# Mutating a nanobody against an ArsR/SmtB family transcription factor

The target was a metalloregulator ArsR/SmtB family transcription factor from Rhizobiaceae.

Target sequence: MRDDPGSVFNEPALFLQALANGRRLHVLTLLNQAEWDVTSLAAAVGLSQSALSQHLAKLKAAGLVTIRREAQTIWYRCNSKAVNDILMLLALKFHVPADTSEAA

Starting nanobody, numbered sequentially along the chain: QVQLVESGGGLVQAGGSLRLSCAASGSTSGIDLMGWYRQAPGKQRDFLAVIDTSGSTIYADSVKGRFTISRDNAKNTAYLQMNSLKVEDTAVYYCAAFELLRIGLSYWGQGTQVTVSS

All structures and effects on binding described here were computed predictions, with nothing measured experimentally.

## Round 1: S56M

S56M replaced a small hydroxyl side chain in the binder's CDR2 with a long, flexible thioether. The starting nanobody, the current lead at this point, could not be placed reliably on the target, so Ser56 had no assignable partners.

Predicted affinity decreased, and the mutation was dropped. The mutant's placement was also uncertain, leaving no contacts to explain the loss.

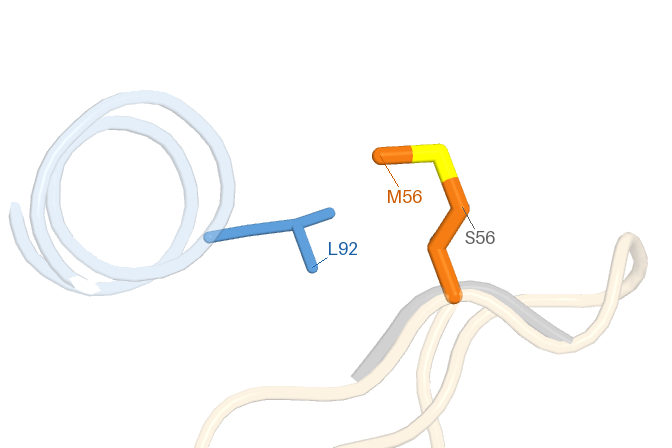
S56M near target Leu92, with the previous binder overlaid on the new pose, the old side chain in gray, the new one in orange and the target in blue. Each close-up shows one of several predicted models, with close polar atoms joined by dashes; the text counts only contacts that most of the models share.

## Round 2: V50F + S56M

V50F + S56M paired the same methionine with an aromatic ring in place of the binder's Val50, also in CDR2. Neither original residue had known contacts.

The pair gave a predicted loss and was discarded. No dependable binding mode emerged, and since Met56 had been unfavorable alone, the phenylalanine could not be singled out.

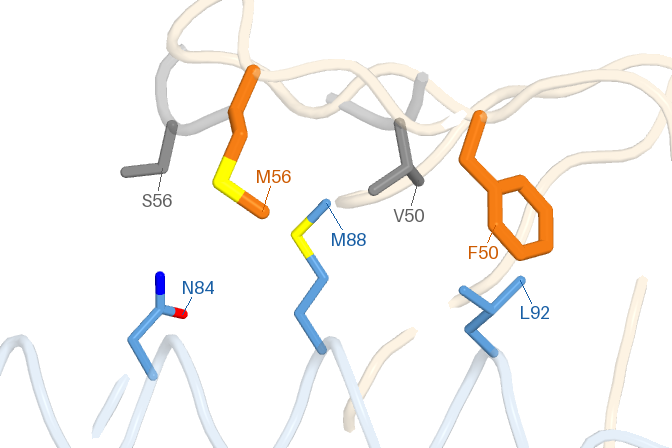
V50F + S56M, shown with target Asn84, Met88 and Leu92.

## Round 3: L105W

L105W put a broad indole in place of the binder's Leu105, a CDR3 residue whose position relative to the target was undefined.

Predicted affinity was essentially unchanged, so the current lead stayed. Extra aromatic surface here did not settle the nanobody onto a site.

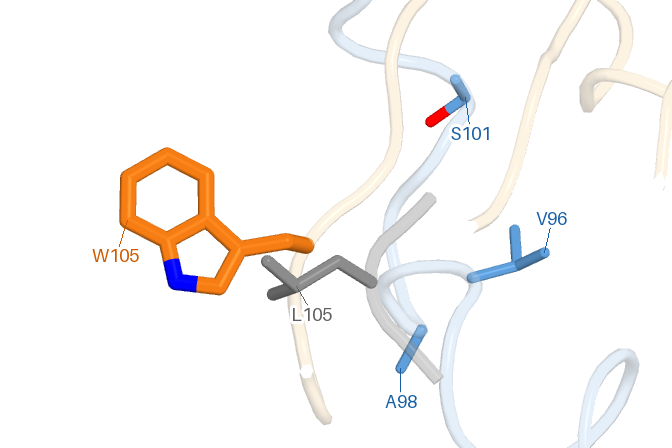
L105W, shown with target Val96, Ala98 and Ser101.

## Round 4: L105R

L105R exchanged the same leucine, still without identifiable partners, for a long, positively charged side chain.

Again there was no appreciable predicted change, and leucine was retained. Two very different replacements had fared alike, but with the docking unresolved this said little about the residue's surroundings.

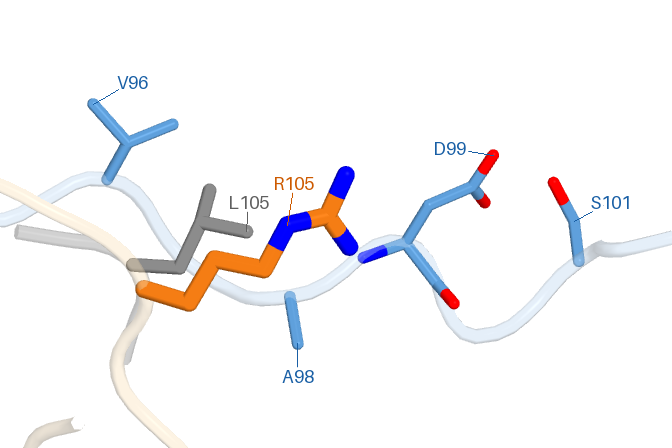
L105R beside target Val96, Ala98, Asp99 and Ser101.

## Round 5: I58L + F98I

I58L + F98I shifted the branch point of the binder's Ile58 in CDR2 and removed the ring of its Phe98 in CDR3. Contacts could not be assigned to either.

A predicted loss followed, and neither mutation was kept. Both positions stayed hydrophobic, so shape or size may have mattered, but the model was too uncertain to say at which one.

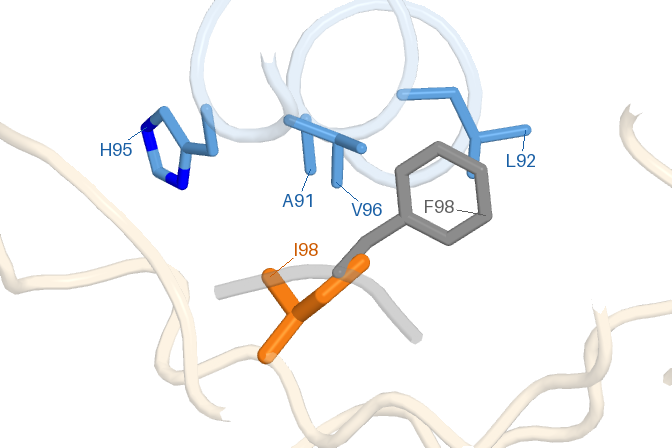
F98I, shown with target Ala91, Leu92, His95 and Val96.

## Round 6: L33Q + S56N

L33Q + S56N introduced amides at the binder's Leu33 in CDR1 and Ser56 in CDR2, neither of which had an established partner.

Predicted affinity fell, leaving the current lead in place. Losing the leucine's nonpolar surface was one possible cause, though there was no trustworthy interface to check this against.

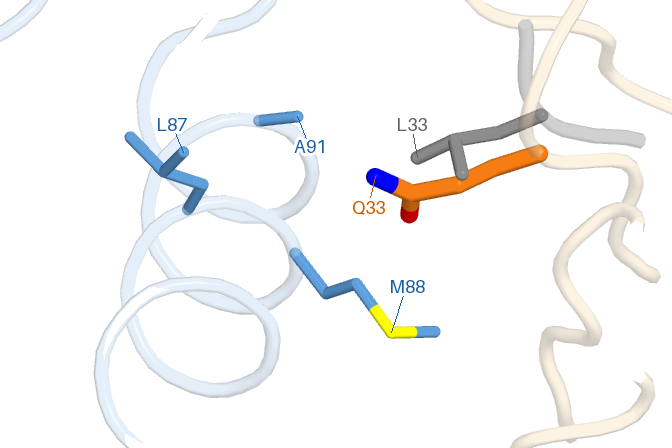
L33Q near target Leu87, Met88 and Ala91.

## Round 7: L101I + Y107Q

L101I + Y107Q changed two of the binder's CDR3 residues, swapping leucine for its beta-branched isomer and tyrosine for a smaller amide. What the originals touched was unknown.

This combination was set aside after a predicted loss. The complex remained poorly defined and offered no structural explanation.

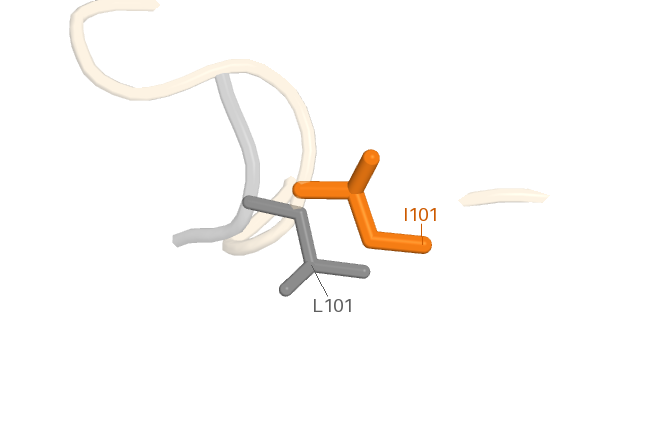
L101I, with the previous binder overlaid on the new pose and no target residue close enough to draw.

## Round 8: G104W

G104W installed the largest side chain at the binder's Gly104, a CDR3 position with no side chain and no defined contacts.

Predicted affinity increased, and the mutant became the current lead. For the first time the nanobody had a credible placement. Trp104 lay against target Leu90, Ala91 and Phe94 at the end of a helix, and against His95 in the following loop, while its backbone hydrogen-bonded to that of target Val96. The indole probably anchored the nanobody by covering a largely nonpolar patch, and giving up glycine's flexibility may also have steadied CDR3.

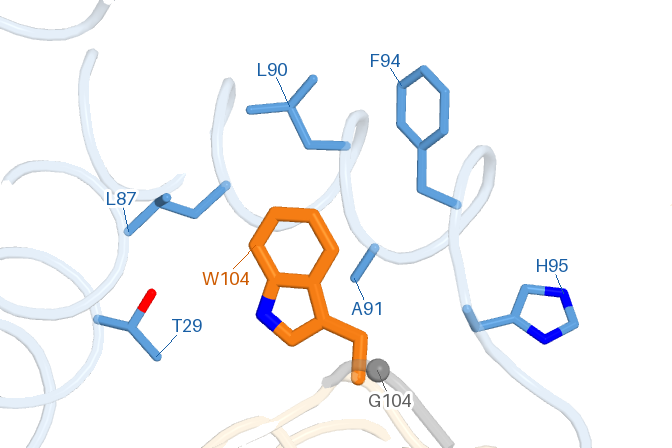
G104W among target Thr29, Leu87, Leu90, Ala91, Phe94 and His95.

## Round 9: S56N

S56N was now tested alone, on the Trp104 background. The binder's Ser56 only grazed target Lys81, Asn84 and Met88.

The predicted effect was negligible, and serine stayed. Asparagine brushed the same residues just as lightly, suggesting a position at the rim where an amide had little to add.

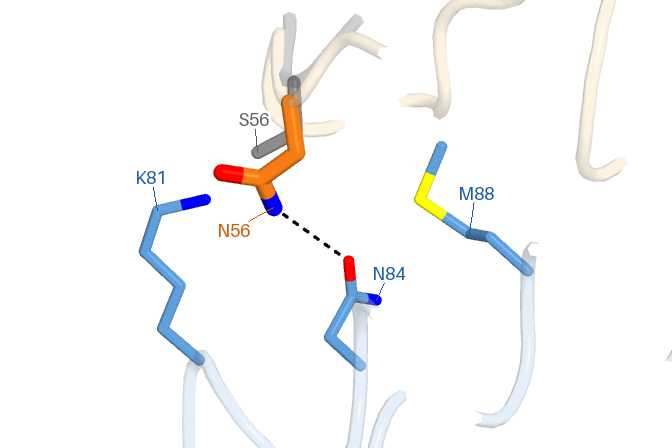
S56N beside target Lys81, Asn84 and Met88.

## Round 10: R102L + L105V

R102L + L105V removed a charge and shortened a side chain in the binder's CDR3. Arg102 had made no consistent contact with the target, and Leu105 only skimmed target Val96.

The result was a predicted gain, and both mutations entered the current lead. Leu102 still had no regular partner, but Val105 rested against target Ala98. The binder's Leu100 also picked up target Thr29 and its Ile103 met target Val96, while its Asp52 lost contact with target Met88. CDR3 seemed to have seated more closely as a whole, although the benefit could not be assigned to either mutation.

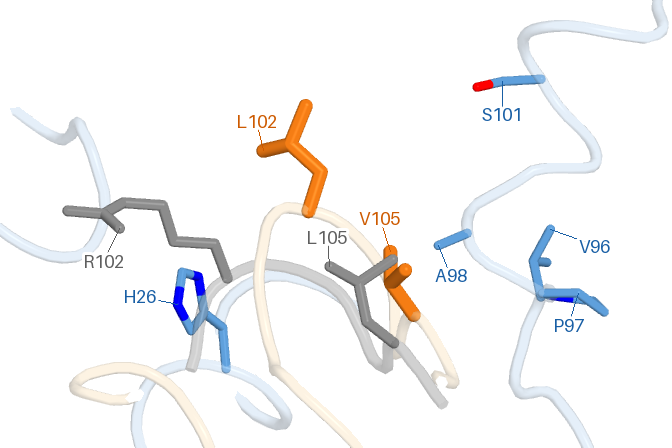
R102L + L105V, shown with target His26, Val96, Pro97, Ala98 and Ser101.

## Round 11: I58F

I58F placed an aromatic ring at the binder's Ile58, which had been nestled against target Met88 and Leu89.

Predicted affinity dropped sharply, and the mutation was rejected. The nanobody could no longer be positioned with confidence. A wide, rigid ring may have fitted poorly against this helix, despite its suitably nonpolar chemistry.

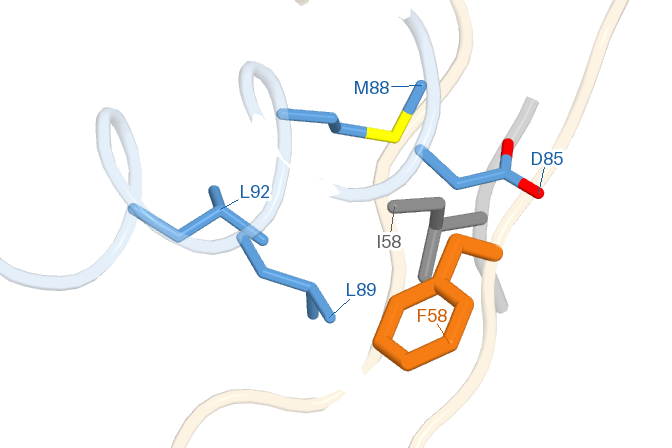
I58F near target Asp85, Met88, Leu89 and Leu92.

## Round 12: S54H

S54H brought an imidazole to the binder's Ser54, a CDR2 residue with no persistent target contact.

Predicted affinity held about level, so the current lead was unchanged. His54 did hydrogen-bond to the backbone of target Asn32 and Gln33, and it leaned against Gln33. Such bonds replace ones made with water, which may be why the added contacts brought no net benefit.

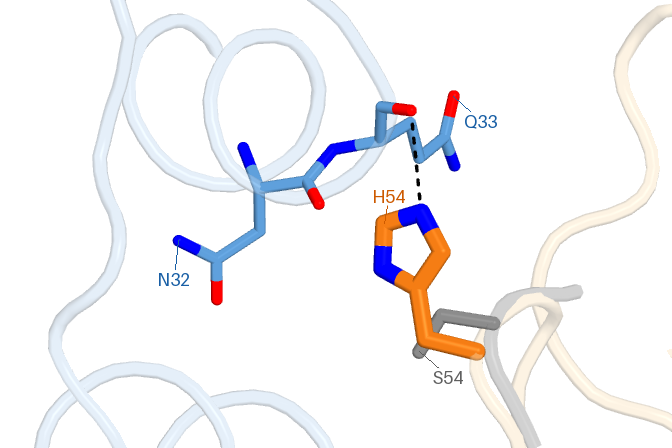
S54H beside target Asn32 and Gln33.

## Round 13: S54T + I58K

S54T + I58K added a methyl group at the binder's unengaged Ser54 and replaced its Ile58, the partner of target Met88 and Leu89, with lysine.

Together they produced a predicted gain and were carried forward. Thr54 lightly contacted target Asn32 and Gln33, and Lys58 lay against target Leu92 instead of the isoleucine's partners. The binder's Asp52 regained target Met88, and its Trp104 reached target Leu87. Lysine's slender, flexible chain may have followed the helix where phenylalanine could not, with the charged tip left in water. Neither mutation was tested alone, so the credit remained shared.

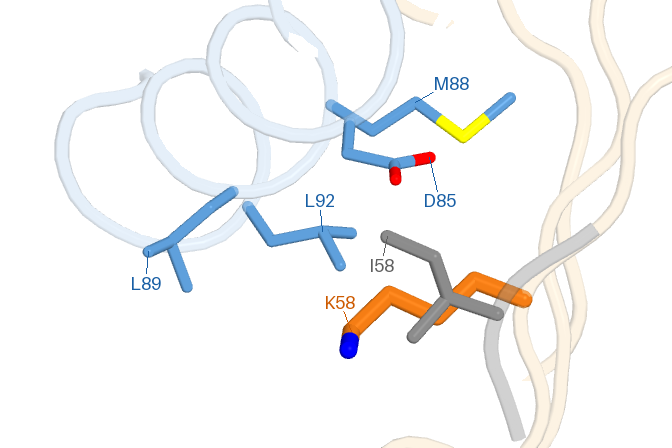
I58K near target Asp85, Met88, Leu89 and Leu92.

## Round 14: F98A + V105E

F98A + V105E altered two contacting residues in the binder's CDR3. Phe98 had pressed against target Leu92 and His95, and Val105 against target Ala98.

The predicted loss was large, and both mutations were discarded. No reliable pose survived. Removing the ring probably left a gap, while glutamate brought a charge to a nonpolar contact, and either could have been responsible. The earlier pair containing F98I had also fared poorly, consistent with a need for the ring but short of proving it.

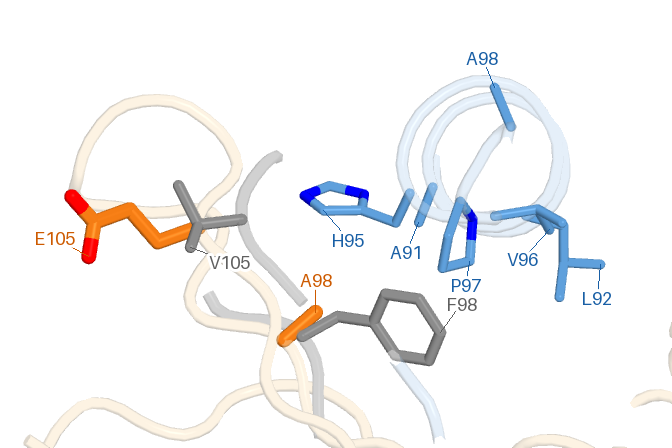
F98A + V105E, shown with target Ala91, Leu92, His95, Val96, Pro97 and Ala98.

## Round 15: D32Y

D32Y exchanged a short acid in the binder's CDR1 for an aromatic side chain. Asp32 had hydrogen-bonded to target Gln33.

Predicted affinity rose, making this the current lead. Tyr32 spread across target Thr29, Gln33 and Ala91, bridging two helical segments. Target Gln33 found new partners in CDR2, hydrogen-bonding to the binder's Asp52 and the backbone of its Thr53, though the binder's Trp104 lost touch with target Leu87. The gain plausibly came from burying more surface while keeping the glutamine's polar group satisfied.

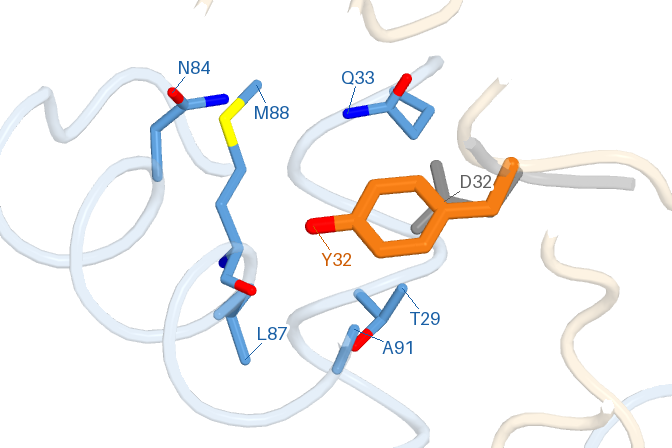
D32Y among target Thr29, Gln33, Asn84, Leu87, Met88 and Ala91.

## Round 16: W104Y + V105D

W104Y + V105D put a smaller aromatic and an acid side by side in the binder's CDR3. Trp104 had covered target Leu90, Ala91 and His95 and made a backbone hydrogen bond with Val96, while Val105 contacted target Ala98.

A steep predicted loss ruled the pair out. Tyr104 kept only target His95, and Asp105 had no stable partner. The damage spread, with the binder's Phe98, Leu100 and Ile103 losing target Leu92, His26 and Val96, respectively. Tyrosine may have been too small to replace the indole, but both designs with an acid at 105 had suffered badly, so the charge was also suspect.

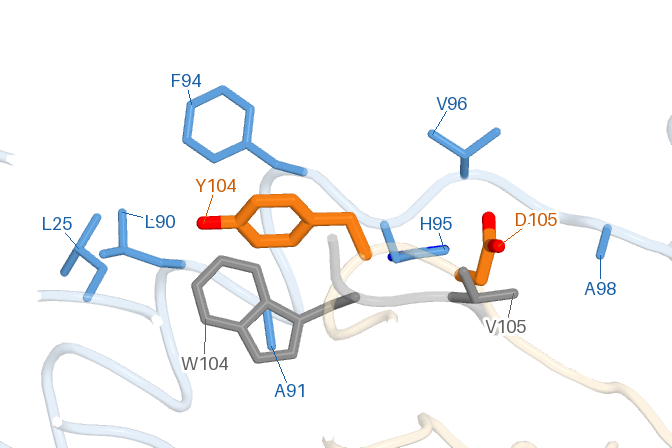
W104Y + V105D, shown with target Leu25, Leu90, Ala91, Phe94, His95, Val96 and Ala98.

## Round 17: S56N

S56N was tried on the current lead, where the binder's Ser56 made glancing contact with target Asn84 and Met88.

It was neutral in the prediction and was not adopted. Asn56 sat more firmly against target Asn84, but this small peripheral contact apparently contributed little.

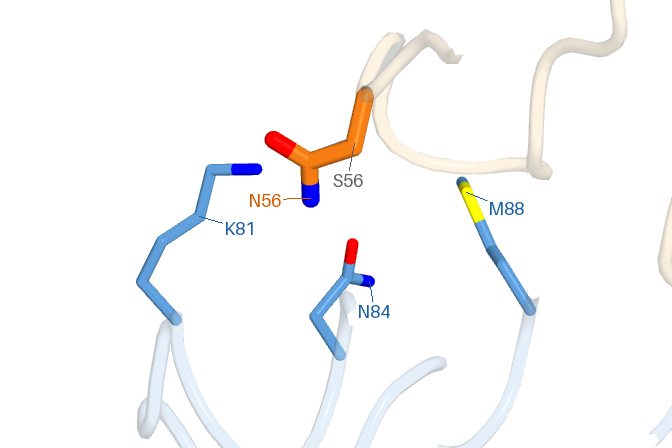
S56N near target Lys81, Asn84 and Met88.

## Round 18: S106D

S106D introduced a carboxylate at the binder's Ser106 in CDR3. The serine lay against target His95 and hydrogen-bonded to it, and it also made backbone-to-backbone bonds with target Val96 and Ala98.

Predicted affinity hardly moved, and serine was kept. Asp106 preserved the interactions with target His95 and Val96 but lost the backbone bond to Ala98. A charge was probably tolerated here because the histidine offered a polar partner.

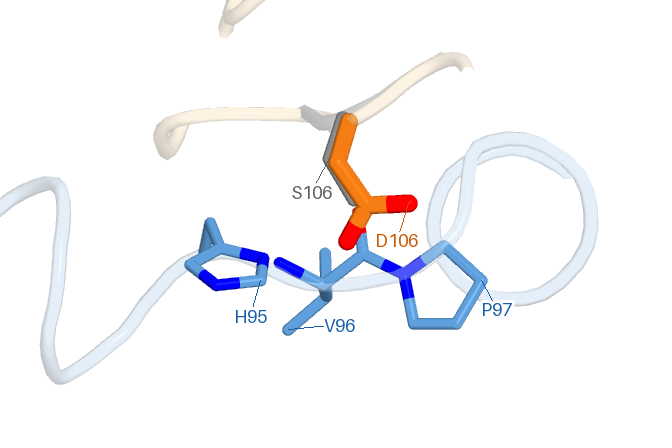
S106D beside target His95, Val96 and Pro97.

## The best design and what the target favored

The best design came from round 15 and carried D32Y + S54T + I58K + R102L + G104W + L105V. It showed a large predicted gain over the start and had a confidently modelled interface.

Final sequence: QVQLVESGGGLVQAGGSLRLSCAASGSTSGIYLMGWYRQAPGKQRDFLAVIDTTGSTKYADSVKGRFTISRDNAKNTAYLQMNSLKVEDTAVYYCAAFELLLIWVSYWGQGTQVTVSS

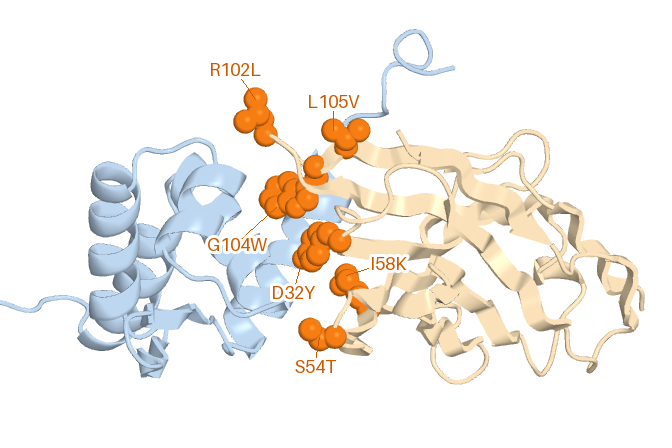
The final complex, with the target in pale blue, the binder in pale orange and side chains that differ from the start as orange spheres.

The predictions favored a binder that covered the target's helical surface from Met88 to Leu92 and ran its CDR3 along the loop from His95 to Ala98. The clearest gains came from two aromatics, each introduced alone: the binder's Trp104 over target Leu90, Ala91 and His95, and its Tyr32 across target Thr29, Gln33 and Ala91.

Around these, the modelled interface relied on nonpolar packing. Target Leu92 was surrounded by the binder's Phe47, Val50, Phe98 and Lys58, and target Met88 met the binder's Leu33. The binder's Leu100 covered target His26, Thr29 and Leu30, while its Ile103 and Val105 met target Val96 and Ala98, respectively. Several of these residues were never varied, so their importance was inferred from structure alone.

Polar groups suited places with a ready partner. The binder's Asp52 bonded to target Gln33 and Asn84, and its Thr53 to Gln33. Either serine or aspartate at binder position 106 served target His95, and the backbone at 104 and 106 paired with the target loop. Extra contacts from histidine at 54 or asparagine at 56 brought no predicted benefit.

The predictions argued against phenylalanine at binder position 58, where a flexible lysine was accommodated, and more tentatively against methionine at 56. They also disfavored shrinking the binder's Phe98 or Trp104 and placing an acid at 105, although those replacements were only tested in pairs. The preferred arrangement kept large aromatics at 32, 98 and 104, with a compact nonpolar residue at 105.